# Reading an antibody interface, swap by swap

The target is a phosphopantetheine-binding protein from Streptomycetaceae, possibly one domain of it: MPEIPPTDAFSLERIRQDVADVLQIDPQELDDDELLVYQGMDSIRLMTLVQRWRDKGTEVTFVDLAGEATIKRWRDQLGTP

The starting binder is an antibody Fv: VH: QVQLQESGPGLVKPSETLSLTCTVSGFTGSLYRWHWVRQAPGKGLEWLGVINHRGRQFYNTPFTSRLTISVDTSKNQFSLKLSSVTAADTAVYYCARSDKTALEHWGQGTLVTVSS VL: EIVLTQSPDFQSVTPKEKVTITCRASQSISKLLHWYQQKPDQSPKLLIKHATTLESGIPSRFSGSGSGTDFTLTINSLEAEDAATYYCQQSFTLPYTFGQGTKLEIK

Here is the predicted structure of the unmutated complex.
């Protein structure tokens, strides 16, 4: 049976780091509350990020994550206790 | 209740800079996105750009060299400057606010005419 | 940038009829499509956001549907006050763009 990733797999810090990696910027430049589209996210980068998370076993799709996305929204959507 | 009101000169000469201010009242939130949209007489809506609460702005492609949007949080105002105007810039100019990406609140609009 | 093409450009309609306006996006925009109504000499007014969500205070005769590239605004029983120009707007990517508009007039 599939195991849940470690507790920090979708922590705010991990999501921030993964976003910064795809955007090729310093994580300290990110605003967790601002729309990712205003921070350089586009559909190509989002697809890349989704595929990386799916390759690591996360059950998520582009449609799940698109649409007025922020880092905090993704933490709320993807985080598990 | 959030209210937006555009102000500025209604007549601007060609080659000069169009300058407008949007005054915001009734706003109590911490996150906001402020937009400018225009509409030439008898034409459709054209999105010009946006500025957010941290001063990050984005401009529509045709305007990147001529448009500046700025915010003065101490006065609850944001502004538009469009340089090197021509008759093609004659339009009603609207300021608008989005909570996220839909434009929920609009000013009443102000006509700016570019003419000698 | 994403082009939104509305259809029809203009429609003359009879009160109480059902009216359908379409908006087609040049690429998928998920549900990030919003509808506005603009009456003569007035500011645009948000009717529907995220393709299907009716704004507070908007009559229930208005509804929206669609996802991806094809979106529809429906007025189930047209009223005289619905004579206006209707615009779709996408917010999937910057720059935001509007459709060219659909003008409804009363016969």
């Amino acid at each position: 049976m599939p195991e849940i990733p470690p507790t920090d797999a979708f922590s705010l810090e991990r999501i921030r780091q993964d976003v910064a990696d795809v955007l090729q910027i310093d994580p300290q430049e990110l605003d967790d509350d601002e729309l990712l589209v205003y921070q350089g996210m586009d559909s190509i980068r989002l697809m890349t990020l989704v595929q990386r998370w799916r390759d690591k076993g996360t059950e998520v799709t582009f449609v799940d994550l698109a649409g007025e996305a922020t880092i905090k929204r993704w933490r709320d959507q993807l985080g598990t206790p | 209740q959030v209210q937006l009101q555009e102000s500025g000169p209604g007549l601007v000469k060609p080659s000069e800079t169009l300058s407008l201010t949007c005054t915001v009242s009734g706003f109590t939130g911490s996150l906001y996105r402020w937009h400018w949209v225009r509409q030439a007489p008898g034409k459709g809506l054209e999105w010009l750009g946006v500025i957010n609460h941290r001063g990050r702005q984005f401009y529509n492609t045709p305007f990147t060299s001529r448009l500046t949007i700025s915010v003065d949080t101490s006065k609850n105002q944001f502004s538009l400057k469009l340089s090197s105007v021509t008759a093609a810039d004659t339009a009603v100019y609207y300021c608008a606010r989005s909570d996220k990406t839909a434009l929920e609140h609009w000013g009443q609009g102000t006509l700016v005419t570019v003419s000698s | 940038e994403i082009v939104l093409t509305q259809s029809p450009d203009f429609q003359s309609v009879t009160p109480k009829e059902k009216v359908t306006i379409t908006c087609r996006a040049s690429q998928s925009i998920s549900k990030l499509l919003h509808w506005y109504q603009q009456k003569p000499d007035q500011s645009p007014k948000l009717l529907i956001k995220h393709a299907t969500t009716l704004e507070s205070g908007i009559p229930s005769r208005f509804s929206g549907s669609g996802s991806g590239t094809d979106f529809t605004l429906t007025i189930n029983s047209l009223e005289a006050e619905d004579a206006a120009t209707y615009y779709c707007q996408q917010s999937f990517t910057l720059p935001y763009t509007f459709g060219q508009g659909t003008k409804l007039e009363i016969k």

Binder residues are labelled VH or VL, and unlabelled residues belong to the target. Numbering runs sequentially along each chain.

The site includes an acidic loop carrying Asp31, Asp33 and Glu34, a largely hydrophobic patch of Leu35, Val37 and Tyr38, the helical residue Phe62, and another loop carrying Gly67 and Glu68. All structures and binding outcomes here come from computation rather than experiment.

## 1. VH Arg33Tyr

VH Arg33, in CDR-H1, forms a salt bridge with Glu34 and rests against Leu35 and Tyr38. What happens with tyrosine?

Result: Predicted affinity increases, and the swap is kept. Tyrosine lies against Glu34, Leu35 and Tyr38 and hydrogen-bonds to the Leu35 backbone, which may more than repay the lost salt bridge.

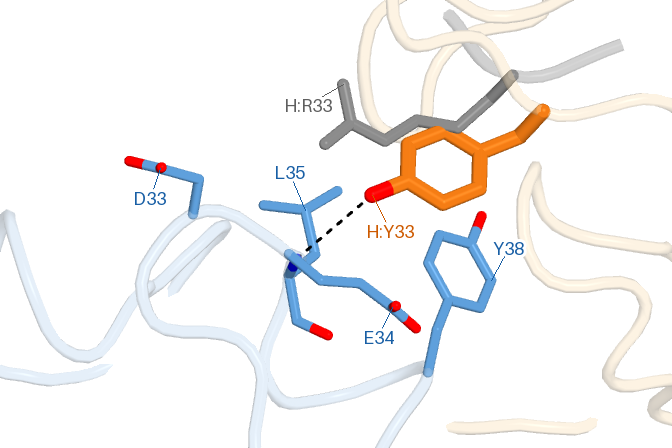
VH Arg33Tyr, with the old side chain gray, the new one orange, and target Glu34, Leu35 and Tyr38 blue. The close-ups each come from a single predicted structure, whose polar contacts are dashed; the description keeps to bonds found in a majority of the models.

## 2. VH Tyr33Arg and VH Thr101Gly

VH Thr101, in CDR-H3, hydrogen-bonds to Glu68 through its side chain and backbone. What if it becomes glycine while VH Tyr33, bonded to the Leu35 backbone, returns to arginine?

Result: The pair is predicted to impair binding severely. The mutant cannot be placed reliably on the target, so its contacts are unknown, as is each swap's share of the loss.

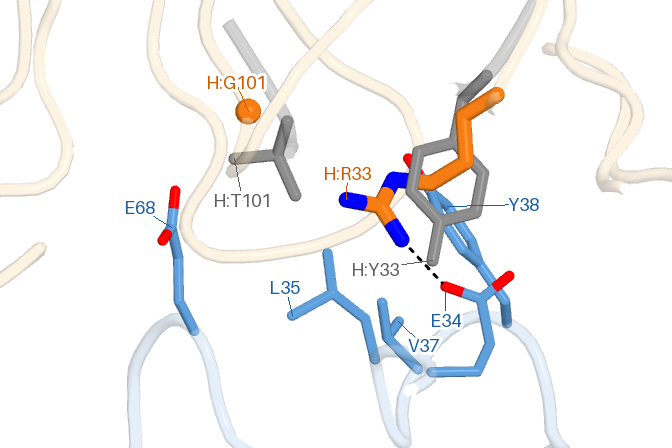
VH Tyr33Arg and VH Thr101Gly, with target Glu34, Leu35, Tyr38 and Glu68.

## 3. VH Thr101His

With VH Tyr33 in place, how does histidine compare with VH Thr101 as a partner for Glu68?

Result: Predicted affinity decreases sharply. Histidine contacts Leu35 and the Gly67 backbone instead, while the hydrogen bond from VL His50 to Glu68 disappears. The larger side chain probably disrupts the arrangement around that carboxylate.

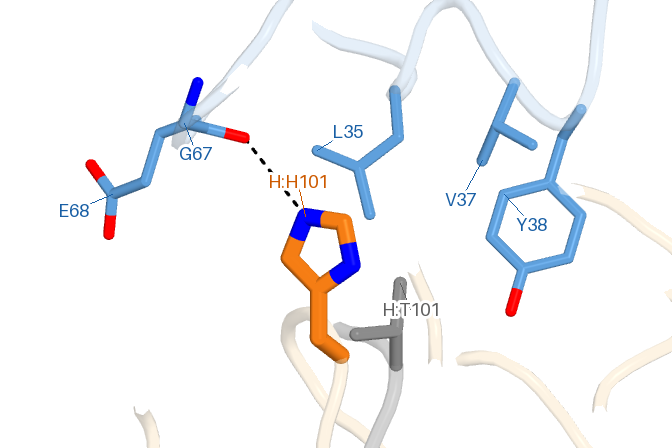
VH Thr101His, with target Leu35, Gly67 and Glu68.

## 4. VL Phe92Tyr

In the best design so far, VL Phe92 of CDR-L3 sits against Ser43 and Phe62. What does adding a hydroxyl do?

Result: It is predicted to impair binding. Tyrosine keeps Phe62 but loses Ser43, suggesting that a longer, more polar side chain fits less well.

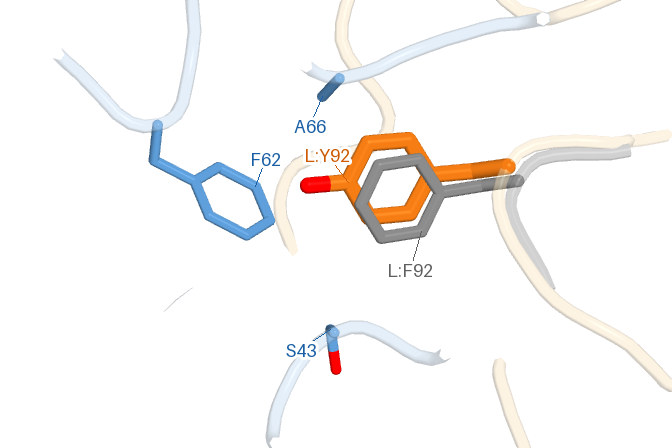
VL Phe92Tyr, with target Ser43, Phe62 and Ala66.

## 5. VH Leu31Arg and VL Thr93Asn

VH Leu31, in CDR-H1, now has no consistent partner, and VL Thr93, in CDR-L3, only grazes Val37. What follows when they become arginine and asparagine, respectively?

Result: Together they are predicted to improve binding, and both carry forward. Asparagine hydrogen-bonds to the backbone and side chain of Ser43, while arginine brushes Asp31 and Asp33. VH Asn52 loses its hydrogen bond to Glu34. The new bonds or the complementary charge could explain the gain, but neither swap is tested alone.

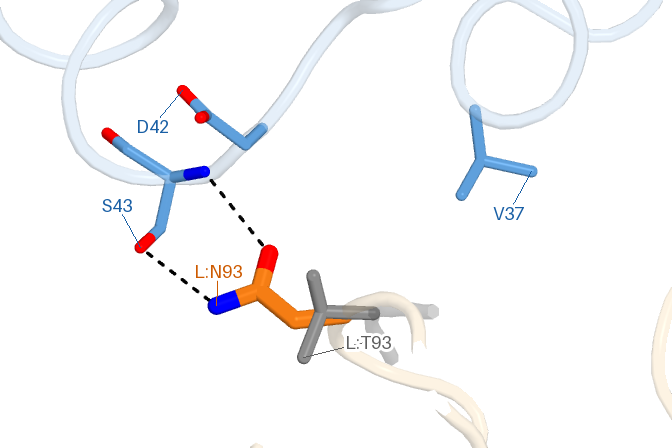
VL Thr93Asn, with target Val37, Asp42 and Ser43.

## 6. VH Lys100Met

VH Lys100, in CDR-H3, lies along Leu35 and Glu68, and its backbone hydrogen-bonds to Tyr38. How does uncharged methionine fare?

Result: Predicted affinity decreases. Methionine still contacts Leu35 and Glu68, but the bond to Tyr38 is lost and CDR-H2 contacts rearrange. Lysine's positive charge may also suit the nearby Glu68.

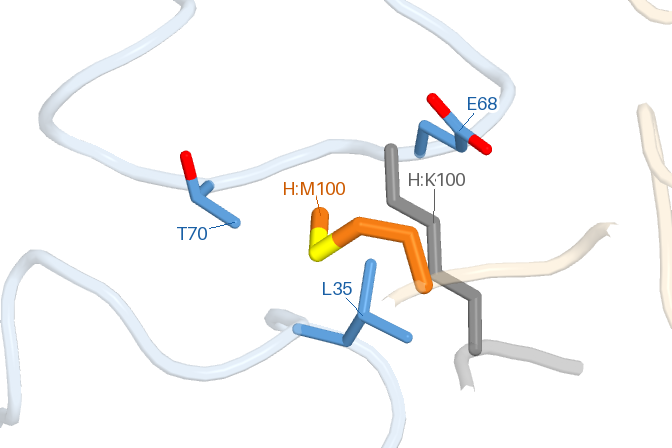
VH Lys100Met, with target Leu35, Glu68 and Thr70.

## 7. VL Leu32Ser

VL Leu32, in CDR-L1, rests on Gly67 and Glu68. What does a small, polar serine do here?

Result: Predicted affinity is about the same, and leucine stays. Serine only skims Gly67, so leucine's packing seems to contribute little.

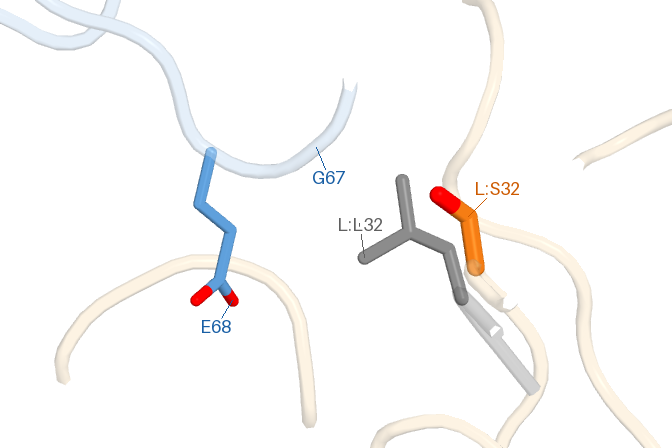
VL Leu32Ser, with target Gly67 and Glu68.

## 8. VH His53Tyr and VH Lys100Trp

VH His53, in CDR-H2, hydrogen-bonds to Glu34, while VH Lys100 contacts Leu35, Tyr38 and Glu68. What if they become tyrosine and tryptophan, respectively?

Result: This mutant is predicted to impair binding greatly. Tryptophan extends to Thr70 and Arg73, but its backbone no longer bonds to Tyr38. Tyrosine hardly reaches Asp33 and Glu34, and CDR-H2 loses its bonds to the Tyr38 and Gln39 backbones. Added bulk may unsettle the interface, though neither swap can be blamed alone.

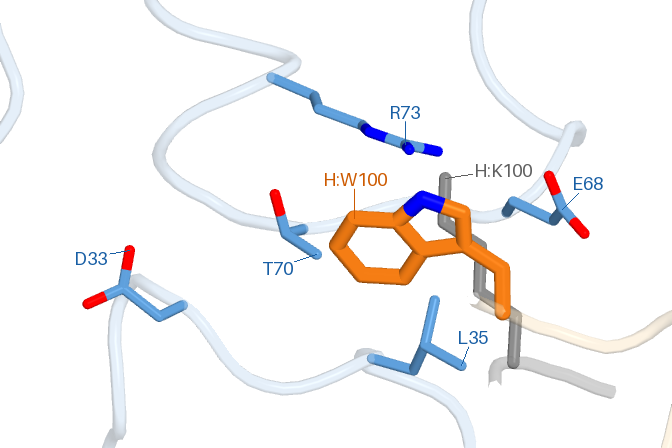
VH Lys100Trp, with target Leu35, Glu68, Thr70 and Arg73.

## 9. VH Arg56Ser

VH Arg56, in CDR-H2, hydrogen-bonds to the Gln39 backbone. What happens with serine?

Result: Predicted affinity decreases steeply. Serine finds no lasting contact, the binder shifts, and VH Asn52 and VH His53 lose hydrogen bonds. Arginine's reach probably helps hold this loop against the target.

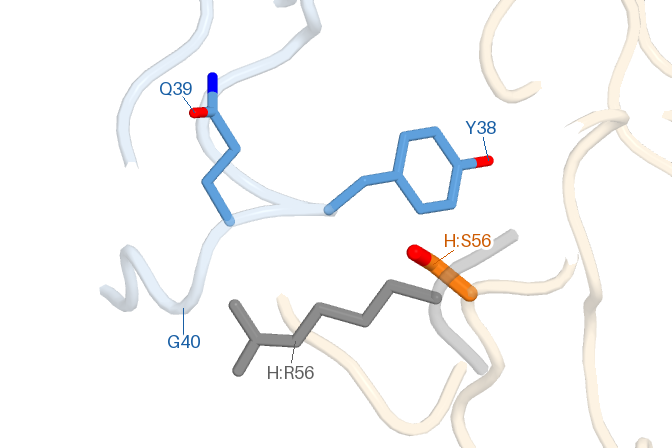
VH Arg56Ser, with target Tyr38, Gln39 and Gly40.

## 10. VH Tyr33Phe

VH Tyr33 now hydrogen-bonds to Glu34 as well as the Leu35 backbone. What does removing its hydroxyl do?

Result: The swap is predicted to impair binding. Phenylalanine retains the packing against Glu34, Leu35 and Tyr38 but cannot make those bonds. This position appears to need a polar tip as well as a hydrocarbon surface.

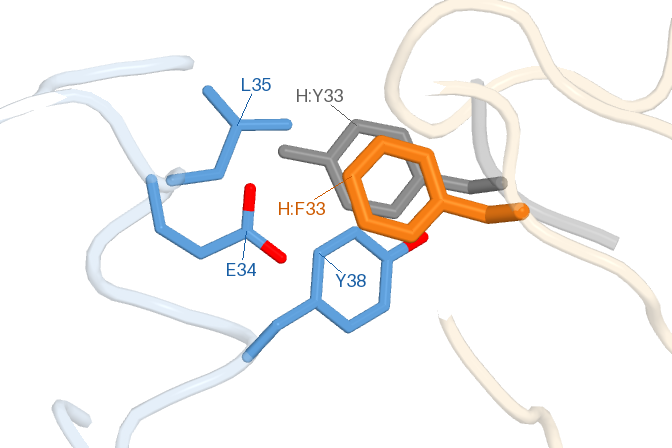
VH Tyr33Phe, with target Glu34, Leu35 and Tyr38.

## 11. VL Phe92Leu

VL Phe92 still touches Ser43 and Phe62. How does a branched leucine compare with the ring?

Result: Predicted affinity increases, making this mutant the best design so far. Leucine keeps both partners, and VL Gln27 gains a hydrogen bond to Ser43, although VL Leu32 loses touch with Glu68. The smaller hydrophobe may let its neighbours settle around Ser43.

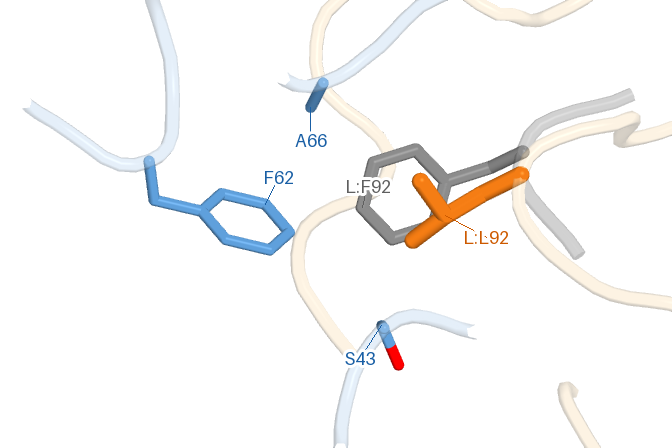
VL Phe92Leu, with target Ser43, Phe62 and Ala66.

## 12. VL Leu92Thr

What if threonine takes the place of VL Leu92 against Ser43 and Phe62?

Result: Threonine is predicted to impair binding. It loses Phe62 and makes only glancing contact with Val37 and Ser43. It is probably too short and polar for this spot.

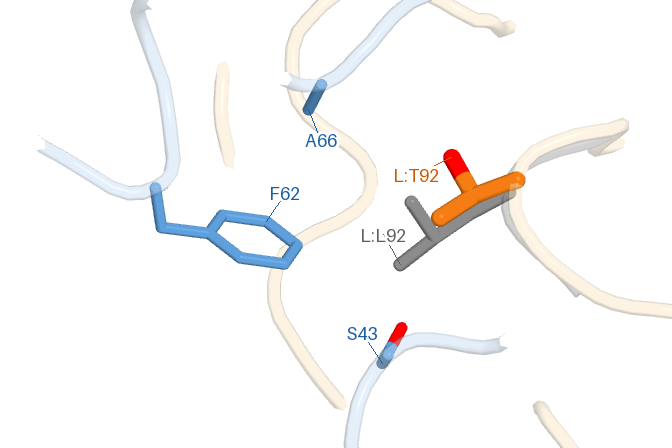
VL Leu92Thr, with target Ser43, Phe62 and Ala66.

## 13. VH Arg54Trp

VH Arg54, in CDR-H2, hydrogen-bonds to the Glu29 backbone and leans on Asp31. How does tryptophan fare?

Result: Predicted affinity hardly moves, and arginine stays. Tryptophan merely brushes Asp31, but new contacts from VH Arg31 to Asp33 and from VH Asn52 to Glu34 may offset the losses.

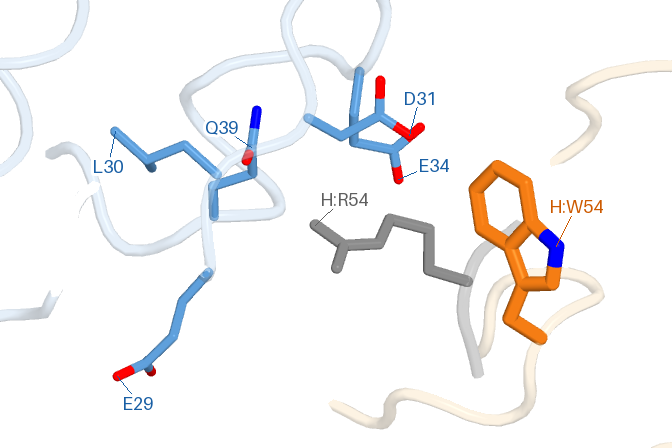
VH Arg54Trp, with target Glu29, Asp31 and Glu34.

## 14. VL Leu94Ile

VL Leu94, in CDR-L3, nestles against Val37 and Tyr38. What does its isomer, isoleucine, do?

Result: Binding is predicted to be essentially unchanged, and leucine is retained. Isoleucine touches the same residues, suggesting that this patch accepts either branching pattern.

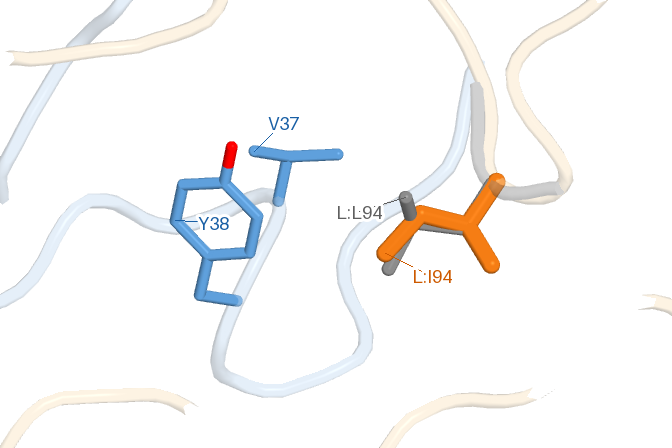
VL Leu94Ile, with target Val37 and Tyr38.

## 15. VH Tyr33Lys

VH Tyr33 bonds to Glu34 and the Leu35 backbone and lies against Tyr38. What happens with lysine?

Result: Predicted affinity stays about level, and tyrosine remains. Lysine forms a salt bridge with Glu34 and touches Tyr38, perhaps another way to combine a polar tip with packing. Arginine does likewise in the starting design yet trails tyrosine, a difference the contacts do not explain.

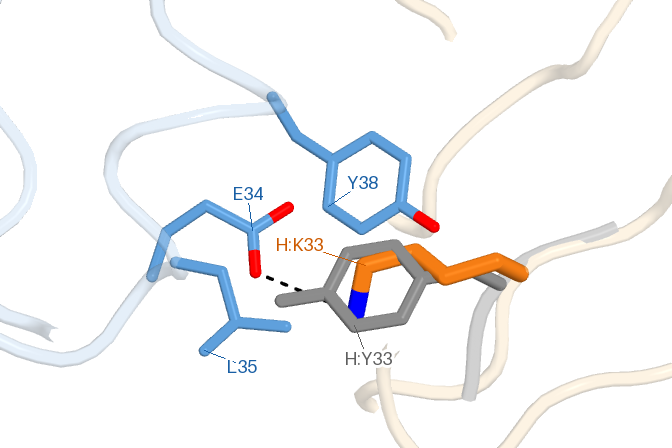
VH Tyr33Lys, with target Glu34, Leu35 and Tyr38.

## 16. VH His53Asn

In the best design so far, VH His53 touches Glu34 without a hydrogen bond. How does asparagine compare?

Result: Little change in affinity is predicted, and histidine is kept. Asparagine has no persistent partner, so this contact appears dispensable.

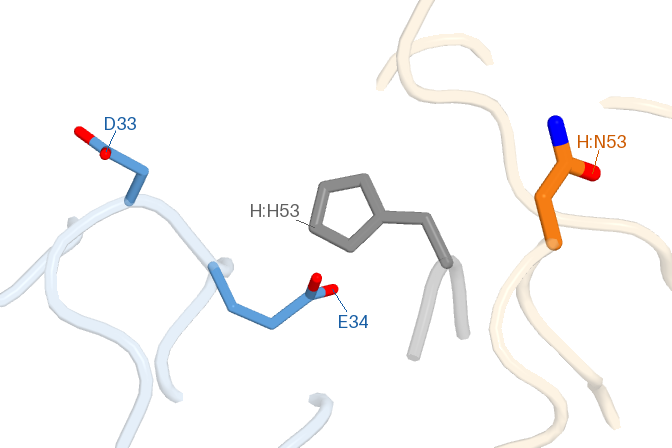
VH His53Asn, with target Asp33 and Glu34.

## What this target wants

The best design overall comes from mutant 11 and carries VH Leu31Arg, VH Arg33Tyr, VL Phe92Leu and VL Thr93Asn. It is predicted to bind far better than the start.

Its sequence is: VH: QVQLQESGPGLVKPSETLSLTCTVSGFTGSRYYWHWVRQAPGKGLEWLGVINHRGRQFYNTPFTSRLTISVDTSKNQFSLKLSSVTAADTAVYYCARSDKTALEHWGQGTLVTVSS VL: EIVLTQSPDFQSVTPKEKVTITCRASQSISKLLHWYQQKPDQSPKLLIKHATTLESGIPSRFSGSGSGTDFTLTINSLEAEDAATYYCQQSLNLPYTFGQGTKLEIK

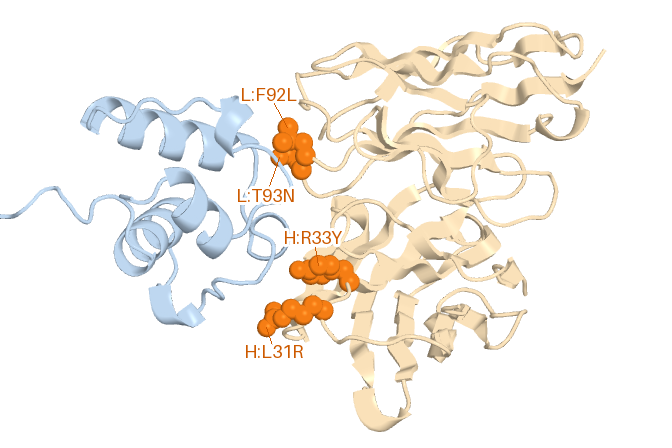
The final complex, with the target pale blue, the binder pale orange, and side chains that differ from the start as orange spheres.

Around Glu34, Leu35 and Tyr38, the predictions favor packing combined with polar bonds. VH Tyr33 supplies both, with lysine comparable, while leucine or isoleucine at VL 94 covers Val37 and Tyr38. They also favor the long VH Arg56 reaching the Gln39 backbone, and the positive VH Lys100 and small, hydrogen-bonding VH Thr101 beside Glu68.

At Ser43 and Phe62, the predicted preference is for a medium-sized hydrophobe, VL Leu92. VL Asn93, bonded to Ser43, and VH Arg31, which ends up salt-bridged to Asp31, are favored as a pair. VL 32, VH 53 and VH 54 each tolerate the swap tested there alone.

The predictions argue against phenylalanine or arginine at VH 33, serine at VH 56, methionine at VH 100, histidine at VH 101, and tyrosine or threonine at VL 92. They also disfavor pairing VH Gly101 with VH Arg33, or placing large aromatics at VH 53 and VH 100 together.